# Reviewing an antibody Fv against the antiterminator Rof

An aspartate on a β-strand stands out in this site, a negative charge set beside an alanine, a glycine and a threonine. It belongs to the target, the transcriptional antiterminator Rof from Piscirickettsiaceae.

Target sequence: MPIACSLYDQIEIAIMRQTLVRLRFDADQPDYCGRLRDVFAQNGQEFVITQAGDTLSLQSLSAIERINPLPSEPDKGLG

The binder is an antibody Fv with a heavy chain (HC) and a light chain (LC), each numbered sequentially and not by an antibody scheme.

Starting design: VH: EVQLVQSGPELKKPGASVKVSCKASGYTFPVRVTNWVRQAPGQGLEWMGWINTHTGETTYADDFKGRFVFSLDTSVSTAYLQISSLKAEDTAVYYCERRYGTSNWGQGTLVTVSS VL: DIQVTQSPSSLSASVGDRVTITCITSTDILNNLNWYQQKPGKVPKLLISGASYLQPGVPSRFSGSGSGTDFTLTISSLQPEDVATYYCLQKWGTKPTFGQGTKVEIK

Computed backbone of the complex, before any changes:
């Protein structure tokens, strides 16, 4: 089942801006904290690729929150 | 269920090249990243880098920039690791790995480089 | 790049002992740390993701804790089938790094 348009739009903006986010899920799926590399759809379901190369289903995505950047090294975004 | 099936063991001489394959087979989840991991005999795991299997984009760990090249053949759902100018220290098991929910590992490919 | 220091490099313990393995990262990685188990002759297996999330099918004697820079894998009561090498993996940024591994043996 596709996620709400507003959540999908926030995902796309977070990718474009390389925002550090927390993704919250309703199901038995742990929160993700980090940046997002890409978002895509397949068979009517949405997925993200995380900065470290994990694929996560967005089917149970309930919220997206911006979190403050760490004082660590700068983001080395994907080309 | 995704299975990652790698090519068989290779015995090579220094200076040669090798190409290890990693084929996704069976039911394929929408995973677009394949990692490569090296393990020398009796040693730990080393992340080598990854390739986006949809776009062909690559990221290499610093120690693996140069002689190590990731590539794709999307017509057969296969990722490749090519190692050129083989050295004895390249002797290792090479794994492909994909992460969706959990970690899915190929069975590993032993590459032995000896004179 | 982010350095990961895993300790100890090896340990020997009795069946039933509590075993603790640590990973320390050179920078704050939030909870972006995985723990893997590799039994002799086998491929690695993910035990814990997100520092503390136990993977399905992994025995409850395994637990993970920590955040930021200090992370711990605990086996509450070591069993013979837990003989393996354990690795942490930091997943901050685009270039993950494994710890050097901890070999666990039964004495």
């Amino acid at each position: 089942m596709p996620i709400a348009c507003s959540l999908y739009d926030q995902i796309e903006i977070a990718i474009m801006r390389q925002t550090l986010v927390r993704l919250r899920f309703d199901a038995d799926q742990p929160d993700y904290c980090g940046r997002l590399r890409d978002v895509f759809a397949q068979n009517g379901q949405e997925f993200v690729i995380t900065q470290a190369g994990d694929t996560l289903s967005l089917q149970s995505l309930s919220a997206i929150e911006r979190i403050n950047p760490l004082p660590s090294e700068p983001d080395k975004g994907l080309g | 269920e995704v299975q990652l099936v790698q090519s068989g063991p290779e015995l090579k001489k220094p200076g040669a090249s090798v190409k290890v394959s990693c084929k996704a087979s069976g039911y394929t989840f929408p995973v677009r990243v394949t990692n490569w991991v090296r393990q020398a005999p009796g040693q730990g795991l080393e992340w080598m880098g990854w390739i986006n299997t949809h776009t062909g984009e690559t990221t290499y760990a610093d120690d693996f920039k140069g002689r190590f090249v990731f590539s794709l053949d999307t017509s057969v759902s296969t990722a490749y690791l090519q190692i050129s100018s083989l050295k004895a220290e390249d002797t290792a098991v090479y794994y492909c790995e994909r992460r969706y929910g959990t970690s899915n590992w190929g069975q590993g490919t032993l590459v032995t480089v000896s004179s | 790049d982010i350095q990961v220091t895993q300790s100890p490099s090896s340990l020997s313990a009795s069946v039933g002992d509590r075993v603790t393995i640590t990973c320390i990262t050179s920078t704050d990685i939030l909870n972006n740390l995985n723990w893997y188990q590799q039994k002799p002759g086998k491929v690695p297996k993910l035990l814990i993701s997100g520092a503390s999330y136990l993977q399905p099918g992994v025995p409850s004697r395994f637990s993970g804790s920590g955040s930021g820079t200090d992370f711990t894998l605990t086996i509450s009561s070591l069993q013979p089938e837990d003989v393996a090498t354990y690795y942490c993996l930091q997943k901050w940024g685009t270039k993950p790094t494994f710890g050097q591994g901890t070999k666990v043996e039964i004495k």

Every structure and binding outcome here is a computer prediction, and none is measured. Each design is built on the current lead, the best so far, and compared with it.

At the start, target Asp54 forms salt bridges with HC Arg99 and LC Lys91. The HC also covers target Arg37, Phe40, Phe47 and Ile49, while the LC reaches target Leu20, Pro30, Cys33 and Leu70.

## 1. LC L30I

With LC L30I in CDR-L1, the Fv is more likely to bind, by the model. Both side chains rest against target Cys33 and Leu70, so the contacts do not explain the gain, though a β-branched shape may fit this nonpolar patch better. This design becomes the current lead.

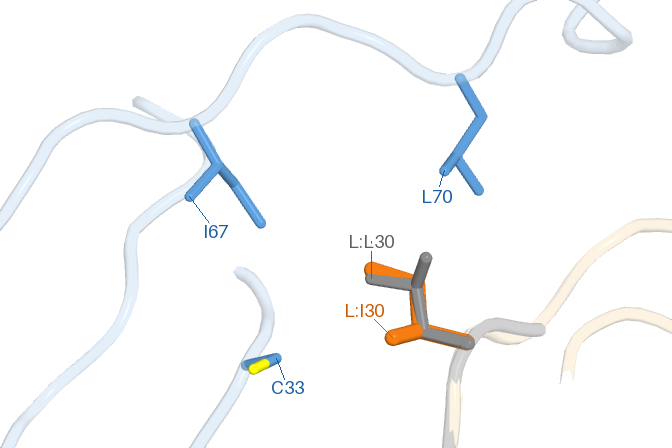
LC L30I beside target Cys33, Ile67 and Leu70, with the old side chain gray, the new one orange and target residues blue. Each close-up shows one of several predicted models, with close polar atoms joined by dashes; the text goes by what most predictions agree on, which may be fewer bonds.

## 2. HC V33I and LC K91I

Pairing HC V33I with LC K91I is predicted to be advantageous. In CDR-H1, the larger HC Ile33 keeps valine's packing against target Ile49 and Gly53. In CDR-L3, LC Ile91 gives up the salt bridge to target Asp54 and only grazes it and Ala52. That bridge seems dispensable, but either substitution could supply the gain. Both carry forward.

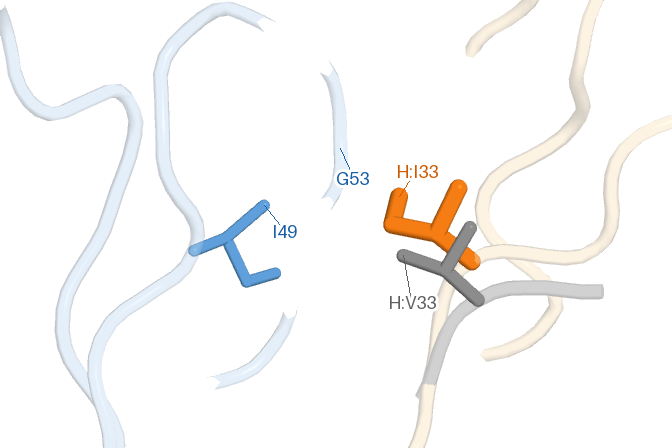
HC V33I with target Ile49 and Gly53.

## 3. LC N32R

LC N32R is predicted to be severely damaging. The CDR-L1 asparagine hydrogen-bonds to the backbone of target Cys33, and with arginine the model finds no reliable pose. A long, charged side chain probably cannot stand in for a short amide so near the target's main chain. The current lead stays.

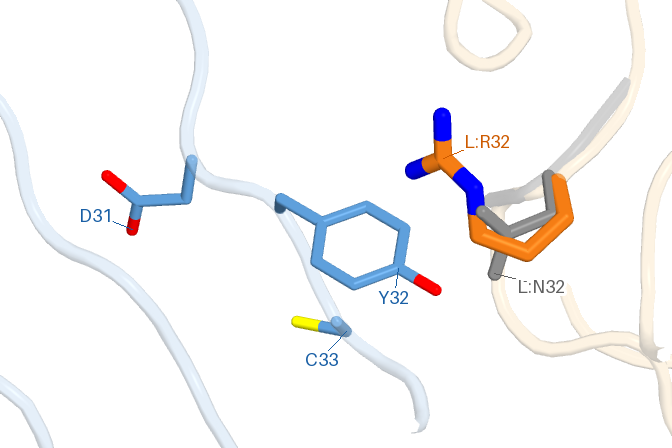
LC N32R laid onto the earlier design's pose, near target Asp31, Tyr32 and Cys33.

## 4. HC E57R and HC R99Y

Together, HC E57R and HC R99Y make binding far less likely, by the model, and are dropped. In the current lead, HC Glu57 of CDR-H2 pairs with target Arg37. HC Arg99 of CDR-H3 pairs with target Asp54 and hydrogen-bonds to the target backbone at Ala52 and Thr55. The variant cannot be placed with confidence. Repulsion from target Arg37, loss of the charge facing target Asp54, or both may be responsible.

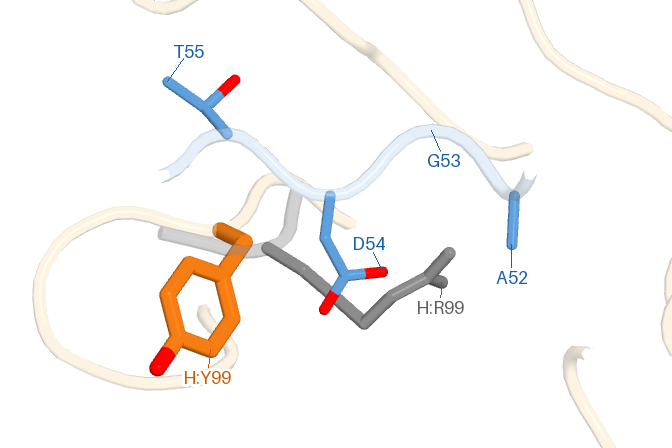
HC R99Y overlaid on the earlier design's pose, with target Ala52, Gly53, Asp54 and Thr55.

## 5. LC G93R

The CDR-L3 substitution LC G93R is predicted to be very damaging and is not kept. Glycine only brushes target Gln51 and Ala52, and the arginine variant has no trustworthy pose. These faint contacts leave the cause open, with added length and positive charge both candidates.

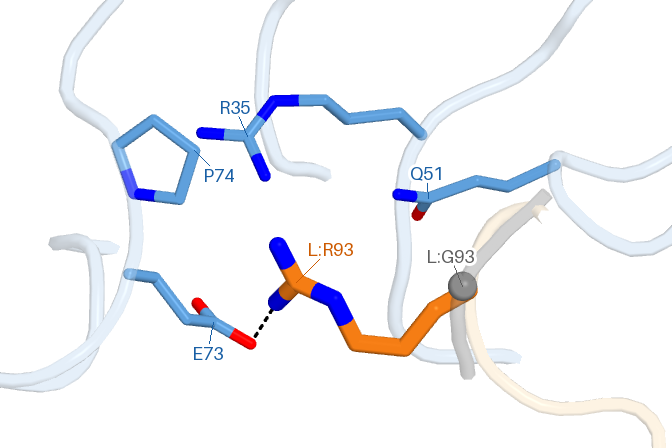
LC G93R with target Arg35, Gln51, Glu73 and Pro74.

## 6. LC D28K

LC D28K in CDR-L1 leaves the Fv less likely to bind, by the model. Lysine retains the contact with target Leu70 and adds a backbone hydrogen bond to target Ser72. Elsewhere, HC Tyr100 picks up target Ser57, and LC Ile91 settles against target Ala52. Added contacts do not explain a loss, so the charge reversal itself may be unfavorable. LC Asp28 stays.

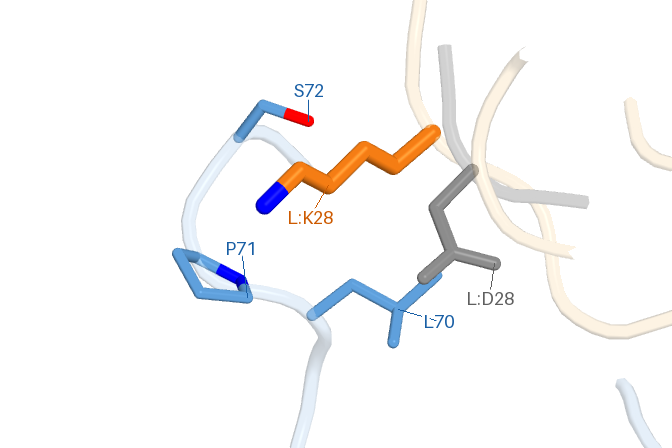
LC D28K beside target Leu70, Pro71 and Ser72.

## 7. HC R32W and LC I91Y

Combining HC R32W with LC I91Y is predicted to be strongly damaging. HC Arg32 in CDR-H1 lies against target Phe40, whereas tryptophan merely skims target Thr55. LC Tyr91 makes only glancing contact with target Tyr32, Ala52 and Asp54.

Although HC Tyr100 gains target Ser57, HC Arg99 loses its hydrogen bonds to the target backbone and LC Ile30 leaves target Leu70. One or both bulky rings may shift the whole Fv, and neither is kept.

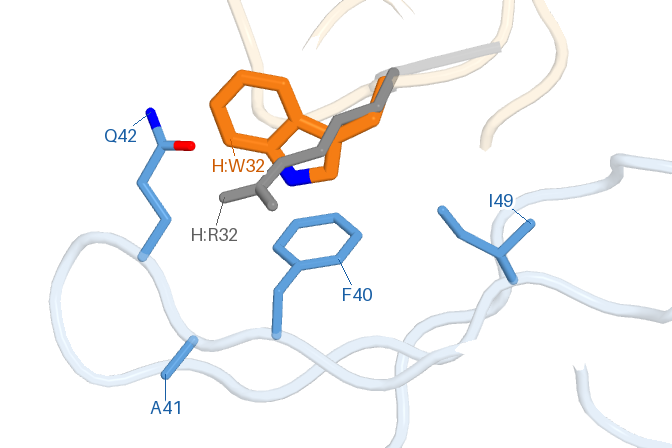
HC R32W with target Phe40, Ala41, Gln42 and Ile49.

## 8. LC D28N and LC N32L

A design carrying LC D28N and LC N32L is much less likely to bind, by the model, and is set aside. The original residues touch target Leu70 and hydrogen-bond to target Cys33, respectively, and no dependable pose emerges for their replacements. Leucine's side chain cannot make that bond, a plausible cause, though LC D28N may contribute.

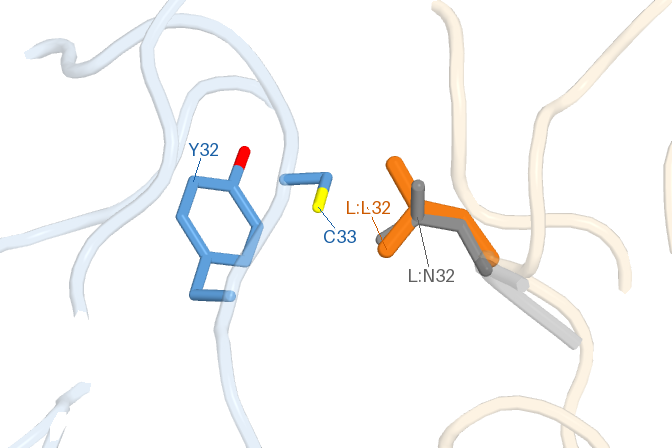
LC N32L placed on the earlier design's pose, beside target Tyr32 and Cys33.

## 9. HC R99N and LC Y53S

HC R99N with LC Y53S is predicted to be highly damaging, so the current lead holds. Asparagine is short and neutral and cannot form the salt bridge to target Asp54. Serine removes a CDR-L2 tyrosine that lies against target Asp28 and Pro30 and hydrogen-bonds to the former's backbone. The new pose is uncertain, and the two effects cannot be separated.

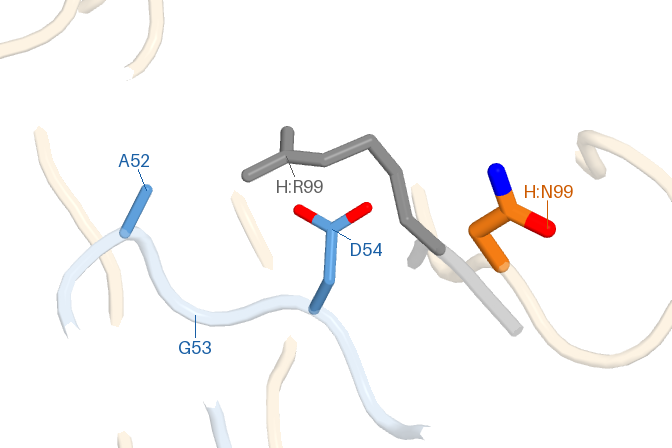
HC R99N laid onto the earlier design's pose, with target Ala52, Gly53 and Asp54.

## 10. LC T27G

LC T27G is predicted to be tolerated, with essentially no change. This CDR-L1 threonine lightly touches the target from Pro71 to Pro74, and glycine makes no lasting contact. That edge of the interface appears to contribute little. The current lead keeps its threonine.

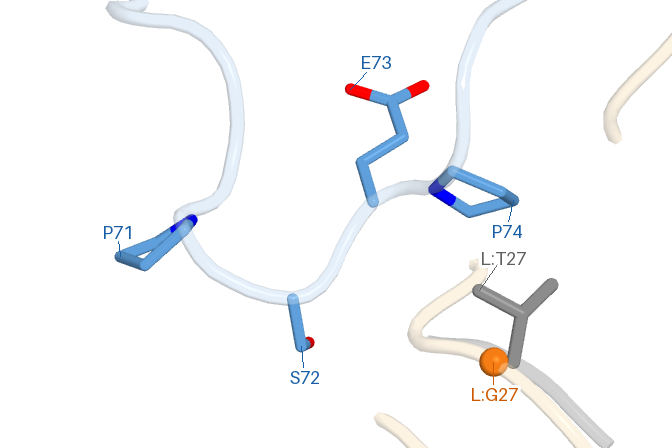
LC T27G near target Pro71, Ser72, Glu73 and Pro74.

## 11. LC G93K

By the model, LC G93K makes the Fv far less likely to bind, and it is discarded. Glycine's faint contact with target Gln51 and Ala52 gives way to a complex that cannot be modelled confidently. The echo of design 5 suggests that long, positive side chains suit this position poorly.

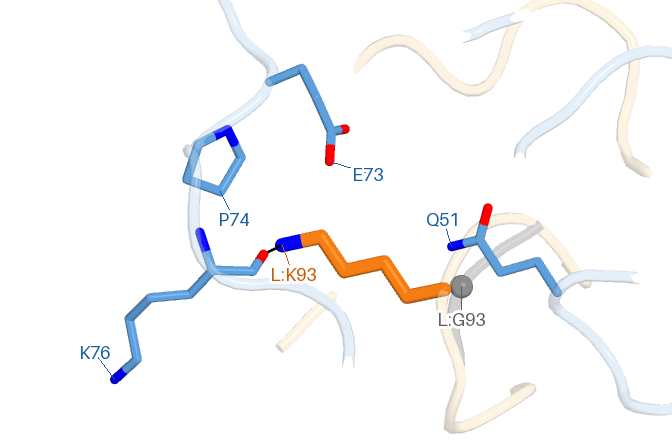
LC G93K with target Gln51, Glu73, Pro74 and Lys76.

## 12. LC N32V

LC N32V is predicted to be severely damaging and is not adopted. Valine is close to asparagine in size but has no polar side-chain group for the backbone of target Cys33, and no reliable pose results. Alongside arginine and leucine, it points to a need for both short reach and hydrogen bonding.

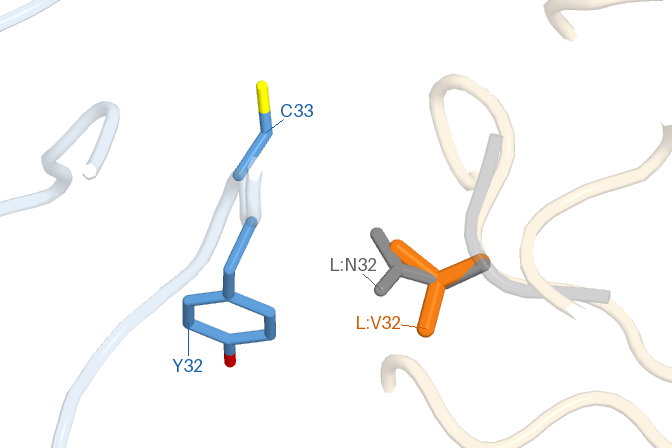
LC N32V overlaid on the earlier design's pose, next to target Tyr32 and Cys33.

## 13. LC I30L and LC I91K

Restoring the starting LC through I30L and I91K makes binding less likely, by the model. LC Leu30 still meets target Cys33 and Leu70, and LC Lys91 regains its salt bridge to target Asp54. The result agrees with design 1 but does not isolate the lysine's effect. Both isoleucines remain in the current lead.

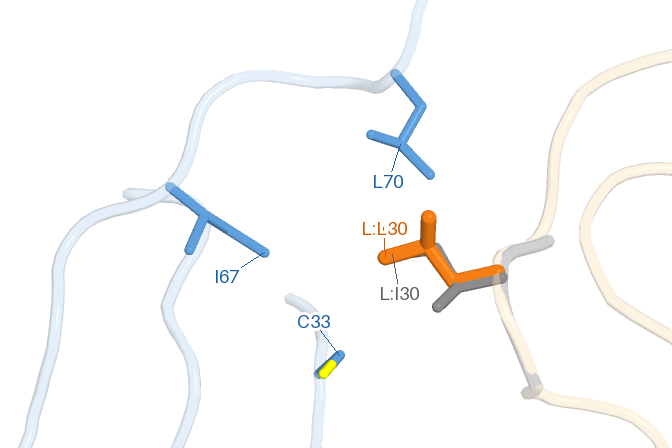
LC I30L with target Cys33, Ile67 and Leu70.

## 14. HC R99K

HC R99K is predicted to be very damaging. Lysine preserves the packing and salt bridge with target Asp54, and HC Tyr100 gains target Ser57, but the hydrogen bonds to the backbone of target Ala52 and Thr55 disappear. Charge alone seems insufficient: arginine's branched guanidinium group may also hold the loop where main chain can pair with main chain. Arginine stays.

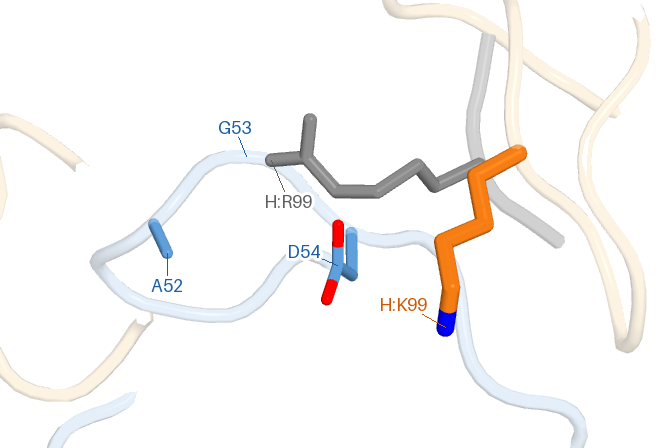
HC R99K beside target Ala52, Gly53 and Asp54.

## 15. HC F29V and HC Y100L

With HC F29V and HC Y100L, the Fv is about as likely to bind as the current lead, by the model. In CDR-H1, valine loses the backbone hydrogen bond that HC Phe29 makes to target Gln42. In CDR-H3, leucine keeps tyrosine's packing with target Phe47 and Thr55 and adds Leu56. Both substitutions may be neutral, or their effects may cancel. Neither carries forward.

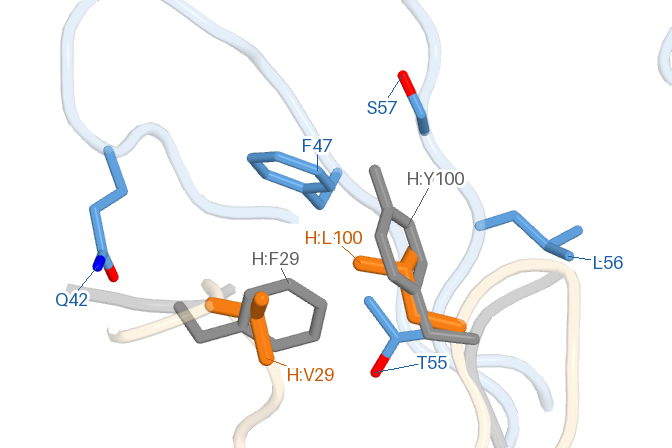
HC Y100L and HC F29V with target Gln42, Phe47, Thr55, Leu56 and Ser57.

## 16. LC I91V and LC G93D

LC I91V with LC G93D is predicted to be advantageous, and this design becomes the current lead. LC Val91 packs against target Ala52, which isoleucine only grazes, and LC Ile30 gains target Leu20. LC Asp93, like glycine, scarcely touches target Gln51 and Ala52. Closer packing or the added negative charge could help, but neither substitution is tested alone. Glycine is evidently not required at LC position 93.

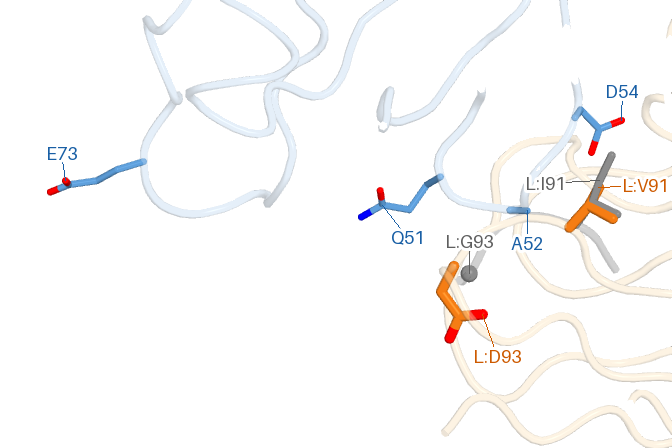
LC I91V and LC G93D with target Gln51, Ala52, Asp54 and Glu73.

## 17. HC R99S and LC Y53H

HC R99S plus LC Y53H leaves the Fv much less likely to bind, by the model, and is rejected. Serine holds none of arginine's contacts with target Ala52, Asp54 and Thr55, and histidine loses tyrosine's contact with target Pro30. HC Pro30 also parts from target Phe40, and LC Ile30 from target Leu20. Design 14 makes the missing arginine a likely cause, without clearing the histidine.

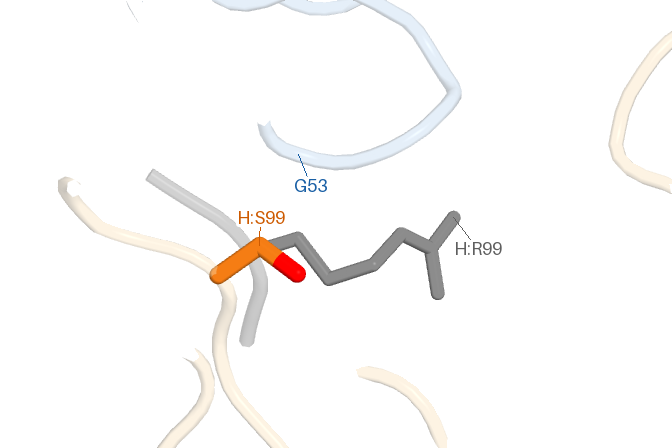
HC R99S near target Gly53, with the old binder laid onto the new pose.

## The resulting lead

Design 16 is the best overall and is far more likely to bind than the start, by the model. Its net substitutions are HC V33I and LC L30I, K91V and G93D, and its interface is predicted with confidence.

Final design: VH: EVQLVQSGPELKKPGASVKVSCKASGYTFPVRITNWVRQAPGQGLEWMGWINTHTGETTYADDFKGRFVFSLDTSVSTAYLQISSLKAEDTAVYYCERRYGTSNWGQGTLVTVSS VL: DIQVTQSPSSLSASVGDRVTITCITSTDIINNLNWYQQKPGKVPKLLISGASYLQPGVPSRFSGSGSGTDFTLTISSLQPEDVATYYCLQVWDTKPTFGQGTKVEIK

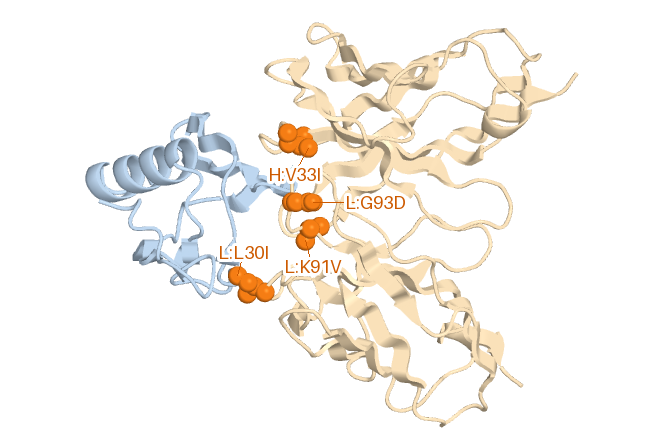
The whole final complex, with the target pale blue, the binder pale orange and side chains that differ from the start as orange spheres.

## What this target wants from a binder

The predictions favor polar side chains that engage the target's backbone. HC position 99 needs arginine, which combines a salt bridge to target Asp54 with hydrogen bonds to target Ala52 and Thr55. LC position 32 prefers asparagine for the backbone of target Cys33.

Around these anchors, the model favors compact, branched nonpolar residues: LC Ile30 on target Leu20 and Cys33, HC Ile33 on target Ile49 and Gly53, and LC Val91 on target Ala52. Only the first has a predicted benefit in isolation. HC Arg32 on target Phe40, HC Glu57 opposite target Arg37 and LC Tyr53 on target Pro30 are prudent to keep, though the evidence comes from paired substitutions. LC position 27 appears permissive, and HC position 100 seems to accept tyrosine or leucine against target Phe47.

The predictions argue against replacing either anchor, even with lysine at HC position 99. They also disfavor lysine at LC position 28, long positive side chains at LC position 93, and large aromatics placed together at HC position 32 and LC position 91.